# A nanobody against a gamma-butyrobetaine hydroxylase-like domain protein

The starting design is a nanobody that sits mainly against the strands and nearby loops of its target, a Bacillota protein containing a gamma-butyrobetaine hydroxylase-like N-terminal domain. All structures and binding effects here are computed, not measured.

Target (possibly a single domain): MKKLQINIDKEATRAYRLKYEQQCSCAYCRNYNKTFKMKYPQTSKLLTELGLDTDYPLEIMPFQFDHRSNEKEYLSFYPVKGTLDEHEINLVSEELAIHIFKGSHEKNPCPNPQMEEPYILIGISGIRLPWVLDEDPE

Starting binder: EVQLVESGGGQVETGGSLRLSCQASGSLSGLTKIAWFRQRPGKEREFVATIEIADGRTTYGSSVKGRFTISRDNAKSTVYLQMNSLKPEDTAVYYCYAQSRVYMSWGQGTQVTVSS

This is the structural model for those sequences.
Amino acid sequence: MKKLQINIDKEATRAYRLKYEQQCSCAYCRNYNKTFKMKYPQTSKLLTELGLDTDYPLEIMPFQFDHRSNEKEYLSFYPVKGTLDEHEINLVSEELAIHIFKGSHEKNPCPNPQMEEPYILIGISGIRLPWVLDEDPE
Amino acid sequence: EVQLVESGGGQVETGGSLRLSCQASGSLSGLTKIAWFRQRPGKEREFVATIEIADGRTTYGSSVKGRFTISRDNAKSTVYLQMNSLKPEDTAVYYCYAQSRVYMSWGQGTQVTVSS
């Protein structure tokens, strides 16, 4: 049986999401919110089980658009109230690299959720989403 | 996991050039890509350039295309960003980013300041 060495406060995590006054409305964020859950349903379920709403990342960082595949690559971060026994945990879900690590207000370049320590950051890389908007993906 | 150290930042006049270096603590061959991001004062981090390790394909952000060039030296485990025709809006902290199939890593950043 596989056991995660992570302690989650799901209700606190949900409560901190509500501190964001507005959902980002830029094209990159709108495309992410239209496509992420459909392409990555298992990863979306995992995030929801932690108390997160996948439509409210702490930050997304778009890479260049790949014209060959019609895909926009992303890196995203989500904050979770909780503790981690290890320095970090690395997982793969649906070919995404999921990096779970202790959050720190002192460290660049990680986003600062303005969440009292201890907290955890979840970074997701390798995200490739179809571009579905009638707007320039670049 | 690879550790990244940026260097080469500094102050330069408009129209000038700088070359940034990103030294990795281990071989680049285990990575899928290395990229440069930047954070301008009061702005969110933005994509600058990336190089795919397997095939060497490079991609650039629209604001720097034609002025910046990303390259690598596998023997030195180093990635470079050559920045030409610099403008005041290129003033930012520049971060090196490395990605593998299982992790991501960020450098601590190096400041670039372009004076008018």
């Amino acid at each position: 049986m596989k056991k995660l060495q992570i302690n989650i406060d799901k209700e606190a995590t949900r409560a901190y999401r509500l501190k964001y006054e507005q959902q980002c409305s830029c094209a990159y964020c709108r495309n992410y919110n239209k496509t992420f859950k459909m392409k990555y349903p298992q990863t979306s379920k995992l995030l929801t089980e932690l108390g997160l709403d996948t439509d409210y990342p702490l930050e997304i960082m778009p890479f260049q658009f790949d014209h060959r595949s019609n895909e926009k690559e992303y890196l995203s971060f989500y904050p979770v109230k909780g503790t981690l026994d290890e320095h970090e945990i690395n997982l793969v879900s649906e070919e995404l690299a999921i990096h779970i690590f202790k959050g720190s207000h002192e460290k660049n370049p990680c986003p600062n959720p303005q969440m009292e320590e201890p907290y955890i950051l979840i970074g997701i890389s390798g995200i490739r989403l179809p571009w579905v908007l009638d707007e320039d993906p670049e | 996991e690879v550790q990244l150290v940026e260097s080469g930042g500094g102050q330069v006049e408009t129209g000038g050039s700088l070359r940034l270096s990103c030294q990795a603590s281990g071989s680049l061959s285990g990575l899928t890509k290395i990229a440069w991001f930047r954070q301008r004062p009061g702005k969110e981090r933005e994509f600058v350039a990336t190089i795919e390790i397997a095939d060497g394909r490079t991609t650039y952000g629209s604001s720097v295309k034609g002025r910046f060039t990303i390259s690598r030296d596998n023997a030195k485990s180093t990635v470079y960003l050559q920045m030409n025709s610099l403008k005041p809006e290129d003033t930012a902290v520049y971060y090196c980013y490395a990605q593998s199939r299982v992790y991501m890593s960020w450098g601590q950043g190096t400041q670039v300041t372009v004076s008018s």

Numbering runs sequentially along each chain, without an antibody scheme. The binder's framework and CDR3 cover target Met61, Phe63, Leu75 and Phe77, while binder Arg45 and Lys33 form salt bridges with target Glu59 and Glu73, respectively. Each design makes one substitution in the reference, the best binder so far.

## CDR1 and CDR3

Problem: Is threonine 32 to isoleucine good or bad for binding?

Solution: Good, by prediction, and Ile32 joins the reference. Neither residue makes steady contact with the target from this CDR1 position, so contacts do not explain the gain.

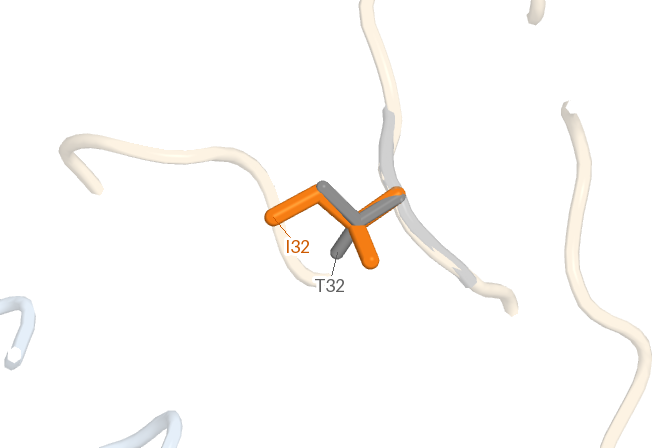
Threonine 32 to isoleucine, with the old side chain gray and the new one orange; target residues, blue in close-ups, are too distant to draw here. Dashes in these pictures mark polar contacts in a single prediction; some don't hold up in repeat predictions, and the text doesn't count them.

Problem: What would you expect tyrosine 97 to histidine to do to binding strength?

Solution: It is predicted to weaken it greatly. In CDR3, Tyr97 rests against target Phe63 and Leu75, but histidine reaches only Leu75. The smaller, more polar ring probably covers this hydrophobic patch poorly. New contacts from binder Val102, Met104 and Trp106 do not compensate.

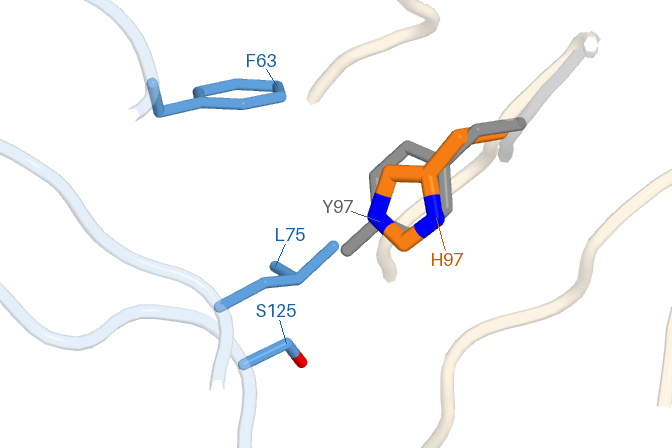
Tyrosine 97 to histidine, with target Phe63, Leu75 and Ser125.

Problem: How does methionine 104 to glutamate affect recognition of the target?

Solution: Predicted recognition suffers badly. Met104, in CDR3, nestles among target Leu75, Phe77, His99, Gly123, Ile124 and Ser125. Glutamate loses Ile124 and only grazes the rest, and binder Gln99 leaves target Ser125. A carboxylate is probably costly to strip of water on this largely nonpolar surface.

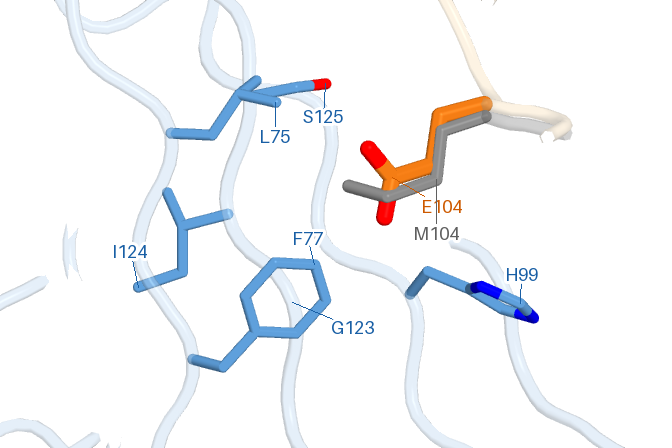
Methionine 104 to glutamate, with target Leu75, Phe77, His99, Gly123, Ile124 and Ser125.

Problem: After tyrosine 97 to threonine, how well does the nanobody bind?

Solution: Much less well, in the model. Threonine appears too short to reach target Phe63 and Leu75, and keeps no steady contact. Binder Met104 also loses target Ile124.

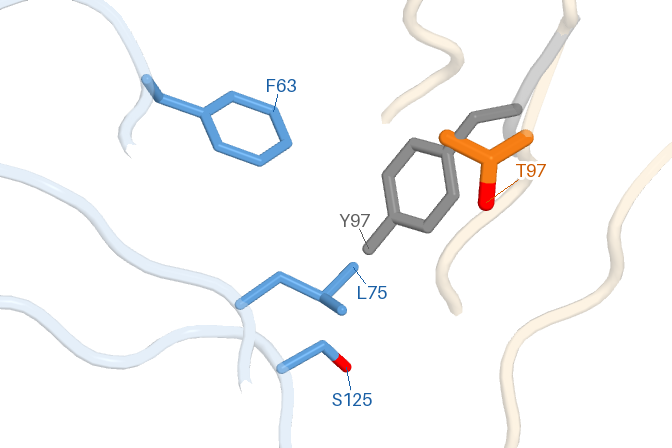
Tyrosine 97 to threonine, with target Phe63, Leu75 and Ser125.

## Around target Phe63

Problem: How does lysine 33 to leucine affect the thermodynamic favourability of binding?

Solution: Predicted favourability goes down. This CDR1 substitution trades the salt bridge to target Glu73 for hydrophobic contact with target Phe63. The new packing apparently cannot repay the lost charge pair.

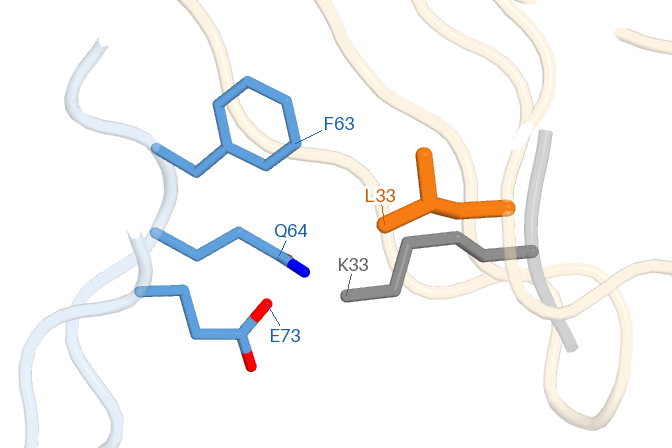
Lysine 33 to leucine, with target Phe63, Gln64 and Glu73.

Problem: Good or bad for binding: threonine 59 to leucine?

Solution: Very bad, by prediction. Thr59, in CDR2, touches target Gln64. Leucine reaches target Phe63 as well, and binder Gln99 gains a hydrogen bond to target Glu73. However, binder Phe47 loses Phe63, suggesting that the larger side chain disturbs existing packing.

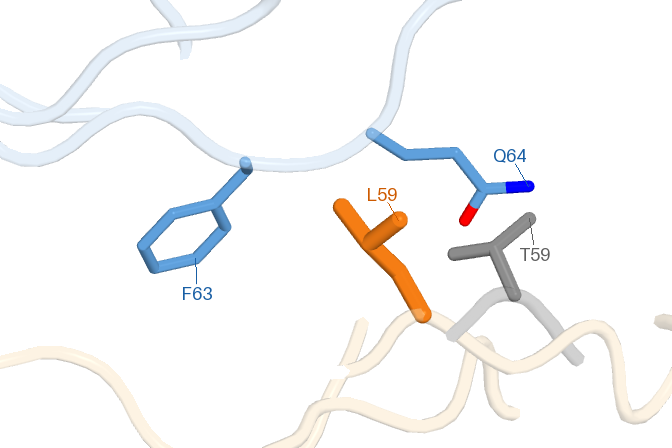
Threonine 59 to leucine, with target Phe63 and Gln64.

Problem: What, if anything, should tyrosine 97 to phenylalanine do to binding strength?

Solution: It is expected to weaken it, though less than histidine or threonine does. Both rings lie against target Phe63 and Leu75. The hydroxyl seems to matter, but the contacts do not show why.

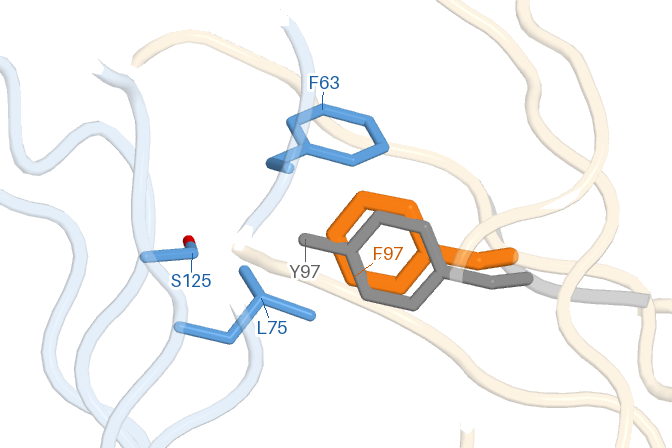
Tyrosine 97 to phenylalanine, with target Phe63, Leu75 and Ser125.

Problem: What is the effect of tyrosine 97 to arginine on recognition?

Solution: Predicted recognition suffers severely. Tyrosine sits against target Phe63 and Leu75, whereas the arginine design cannot be placed reliably, leaving its contacts uncertain. A flexible, charged side chain is plausibly a poor match for these hydrophobic partners.

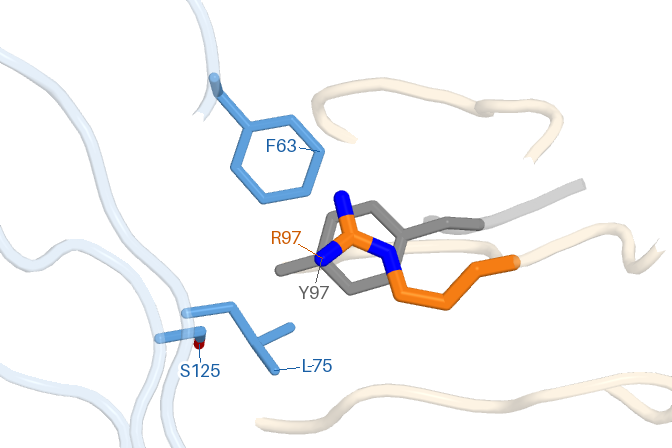
Tyrosine 97 to arginine, with target Phe63, Leu75 and Ser125.

## Across the three loops

Problem: How well does the nanobody bind after arginine 101 to tyrosine?

Solution: Less well, according to the prediction. At this CDR3 position, both side chains merely brush target Val92 and Ala97, so the contacts leave the decline unexplained.

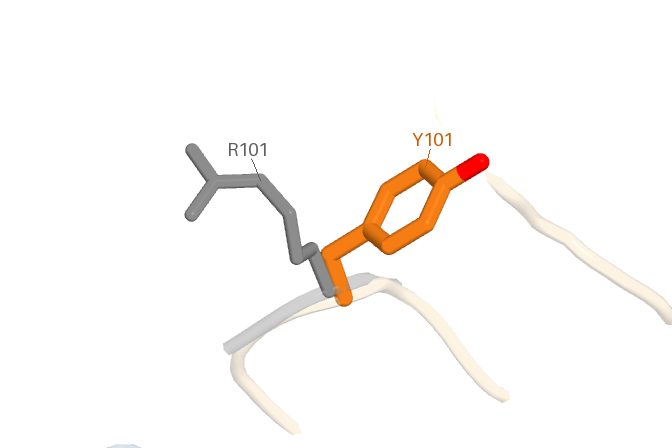
Arginine 101 to tyrosine, with no target residue close enough to draw.

Problem: What happens to the favourability of binding with arginine 57 to tyrosine?

Solution: Predicted favourability goes up, and Tyr57 enters the reference beside Ile32. Arg57, in CDR2, has no steady contact, whereas tyrosine lies against target Arg68. Binder Glu52 gains a salt bridge to that arginine, and binder Val102 meets target Val92, although binder Lys33 now approaches the like-charged target Arg128. Replacing a positive charge with an aromatic ring probably makes CDR2 more welcoming to Arg68.

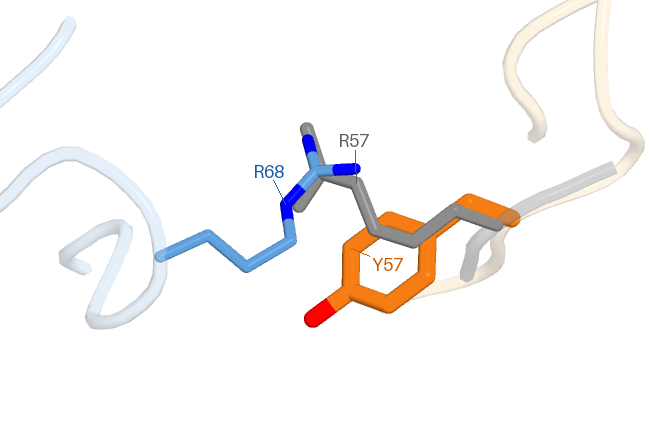
Arginine 57 to tyrosine, with target Arg68.

Problem: Is lysine 33 to histidine good or bad for binding?

Solution: Very bad, in the model. Lysine now touches target Phe63 as well as pairing with target Glu73. Histidine, shorter and mostly neutral, keeps only Phe63. Binder Val102 and Trp106 also lose target Val92 and Phe77, respectively. Escaping the nearby positive charge of target Arg128 apparently cannot offset these losses.

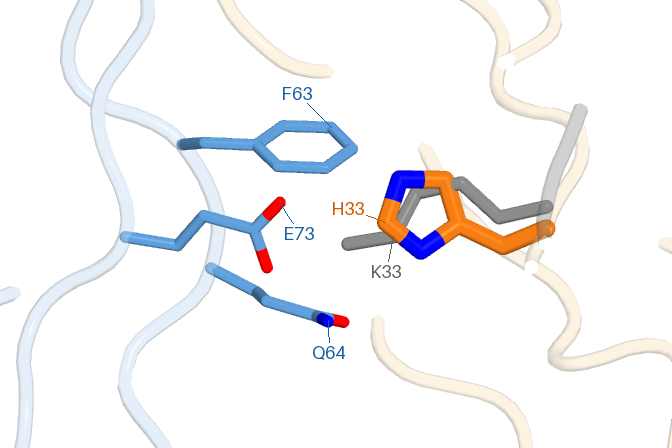
Lysine 33 to histidine, with target Phe63, Gln64 and Glu73.

Problem: What would you expect glycine 56 to serine to do to binding strength?

Solution: It is predicted to strengthen it, and Ser56 is carried forward. Neither residue steadily touches the target, and binder Trp106 loses target Phe77, so contacts offer no explanation. Serine may restrict the flexibility of CDR2, but that is conjecture.

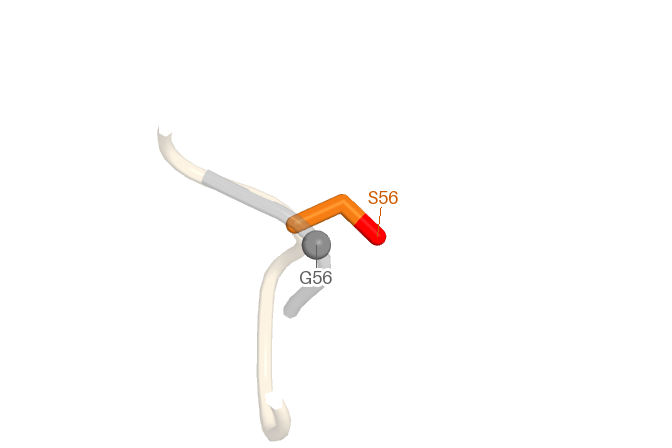
Glycine 56 to serine, with no target residue close enough to draw.

## CDR2 and the strand-facing side chains

Problem: How does glutamate 52 to isoleucine affect recognition?

Solution: Predicted recognition suffers greatly. Glu52 forms a salt bridge with target Arg68 while sitting near the like-charged target Asp66. Isoleucine removes both interactions and only skims Arg68. The attraction seems to be worth more than the repulsion costs.

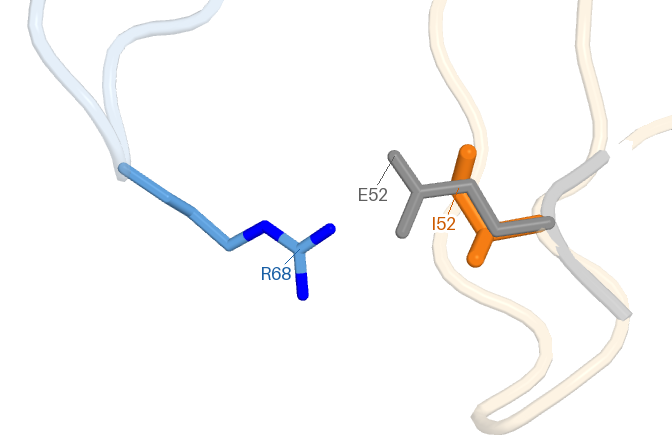
Glutamate 52 to isoleucine, with target Arg68.

Problem: After threonine 59 to lysine, how well does the nanobody bind?

Solution: Far less well, by prediction. Threonine now touches target Gln64 only lightly, while lysine packs against it and adds a salt bridge to target Glu138. These gains do not explain the result. Since leucine also fares badly, the position may prefer a small side chain.

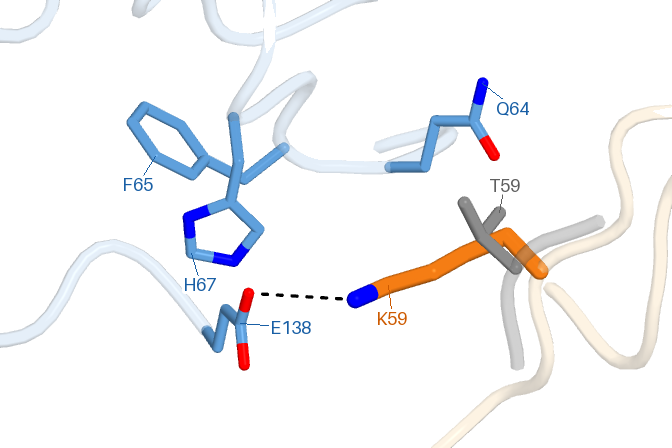
Threonine 59 to lysine, with target Gln64, Phe65, His67 and Glu138.

Problem: How is the favourability of binding affected by tyrosine 57 to arginine?

Solution: Predicted favourability drops sharply. The restored arginine leaves target Arg68 and just grazes target Gln64. Binder Glu52 and Asp55 both lose salt bridges to Arg68, and Glu52 moves away from target Asp66 and hydrogen-bonds to Gln64. This supports the idea that a positive charge here discourages Arg68 from settling against CDR2.

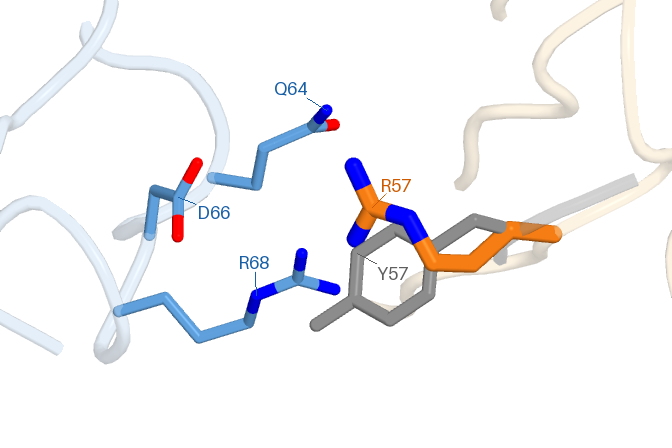
Tyrosine 57 to arginine, with target Gln64, Asp66 and Arg68.

Problem: Good or bad for binding: lysine 33 to arginine?

Solution: Very bad, in the model. Arginine keeps the contact with target Phe63 and the salt bridge to target Glu73, and avoids target Arg128. Yet binder Glu52 and Asp55 lose their bridges to target Arg68. The bulkier head group may unsettle CDR2, suggesting that position 33 needs lysine's shape as well as its charge.

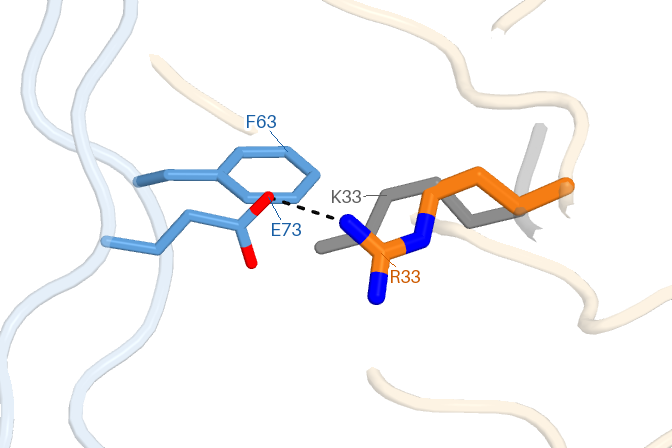
Lysine 33 to arginine, with target Phe63 and Glu73.

Problem: What should methionine 104 to phenylalanine do to binding strength?

Solution: It is predicted to weaken it greatly. Phenylalanine retains target Leu75, Phe77, His99, Gly123 and Ser125 but misses Ile124. Taken with the glutamate result, this suggests a site suited to a side chain that is both nonpolar and flexible.

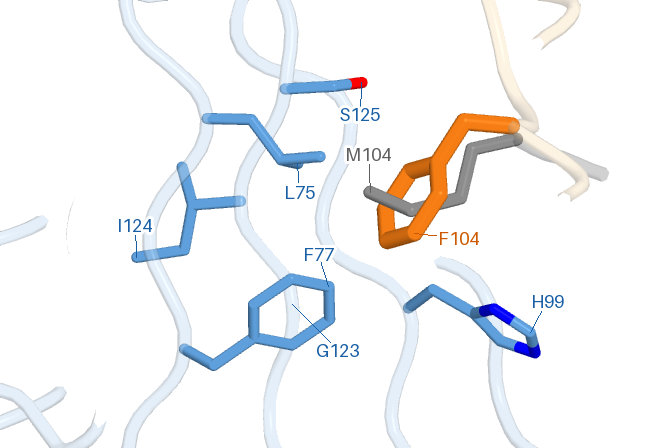
Methionine 104 to phenylalanine, with target Leu75, Phe77, His99, Gly123, Ile124 and Ser125.

## What the target wants

The best design carries Ile32, Ser56 and Tyr57. Its interface is modelled with confidence, and it is predicted to bind far better than the starting design.

Final binder: EVQLVESGGGQVETGGSLRLSCQASGSLSGLIKIAWFRQRPGKEREFVATIEIADSYTTYGSSVKGRFTISRDNAKSTVYLQMNSLKPEDTAVYYCYAQSRVYMSWGQGTQVTVSS

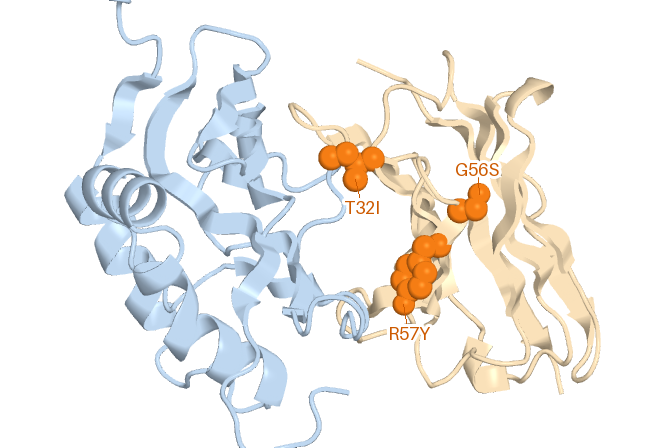
The whole final complex, with the target pale blue, the binder pale orange and side chains that differ from the start as orange spheres.

The predictions favor a closely fitted hydrophobic core, with binder Tyr97 against target Phe63 and Leu75, and flexible Met104 reaching across the strands from target Leu75 to Ile124. Framework residues Phe37, Arg45, Phe47, Tyr95 and Trp106 extend the interface, though none is varied here.

Around that core, they favor binder Lys33 paired with target Glu73, and an acidic and aromatic cradle for target Arg68, formed by binder Glu52, Asp55 and Tyr57. Binder Ile32, Ser56, Thr59 and Arg101 are preferred despite little direct contact.

The predictions argue against putting charge or smaller side chains at 97, a carboxylate or rigid ring at 104, a positive charge at 57, or extra bulk at 59. They also disfavor removing the acid at 52, and even conservative replacements of Lys33 and Tyr97.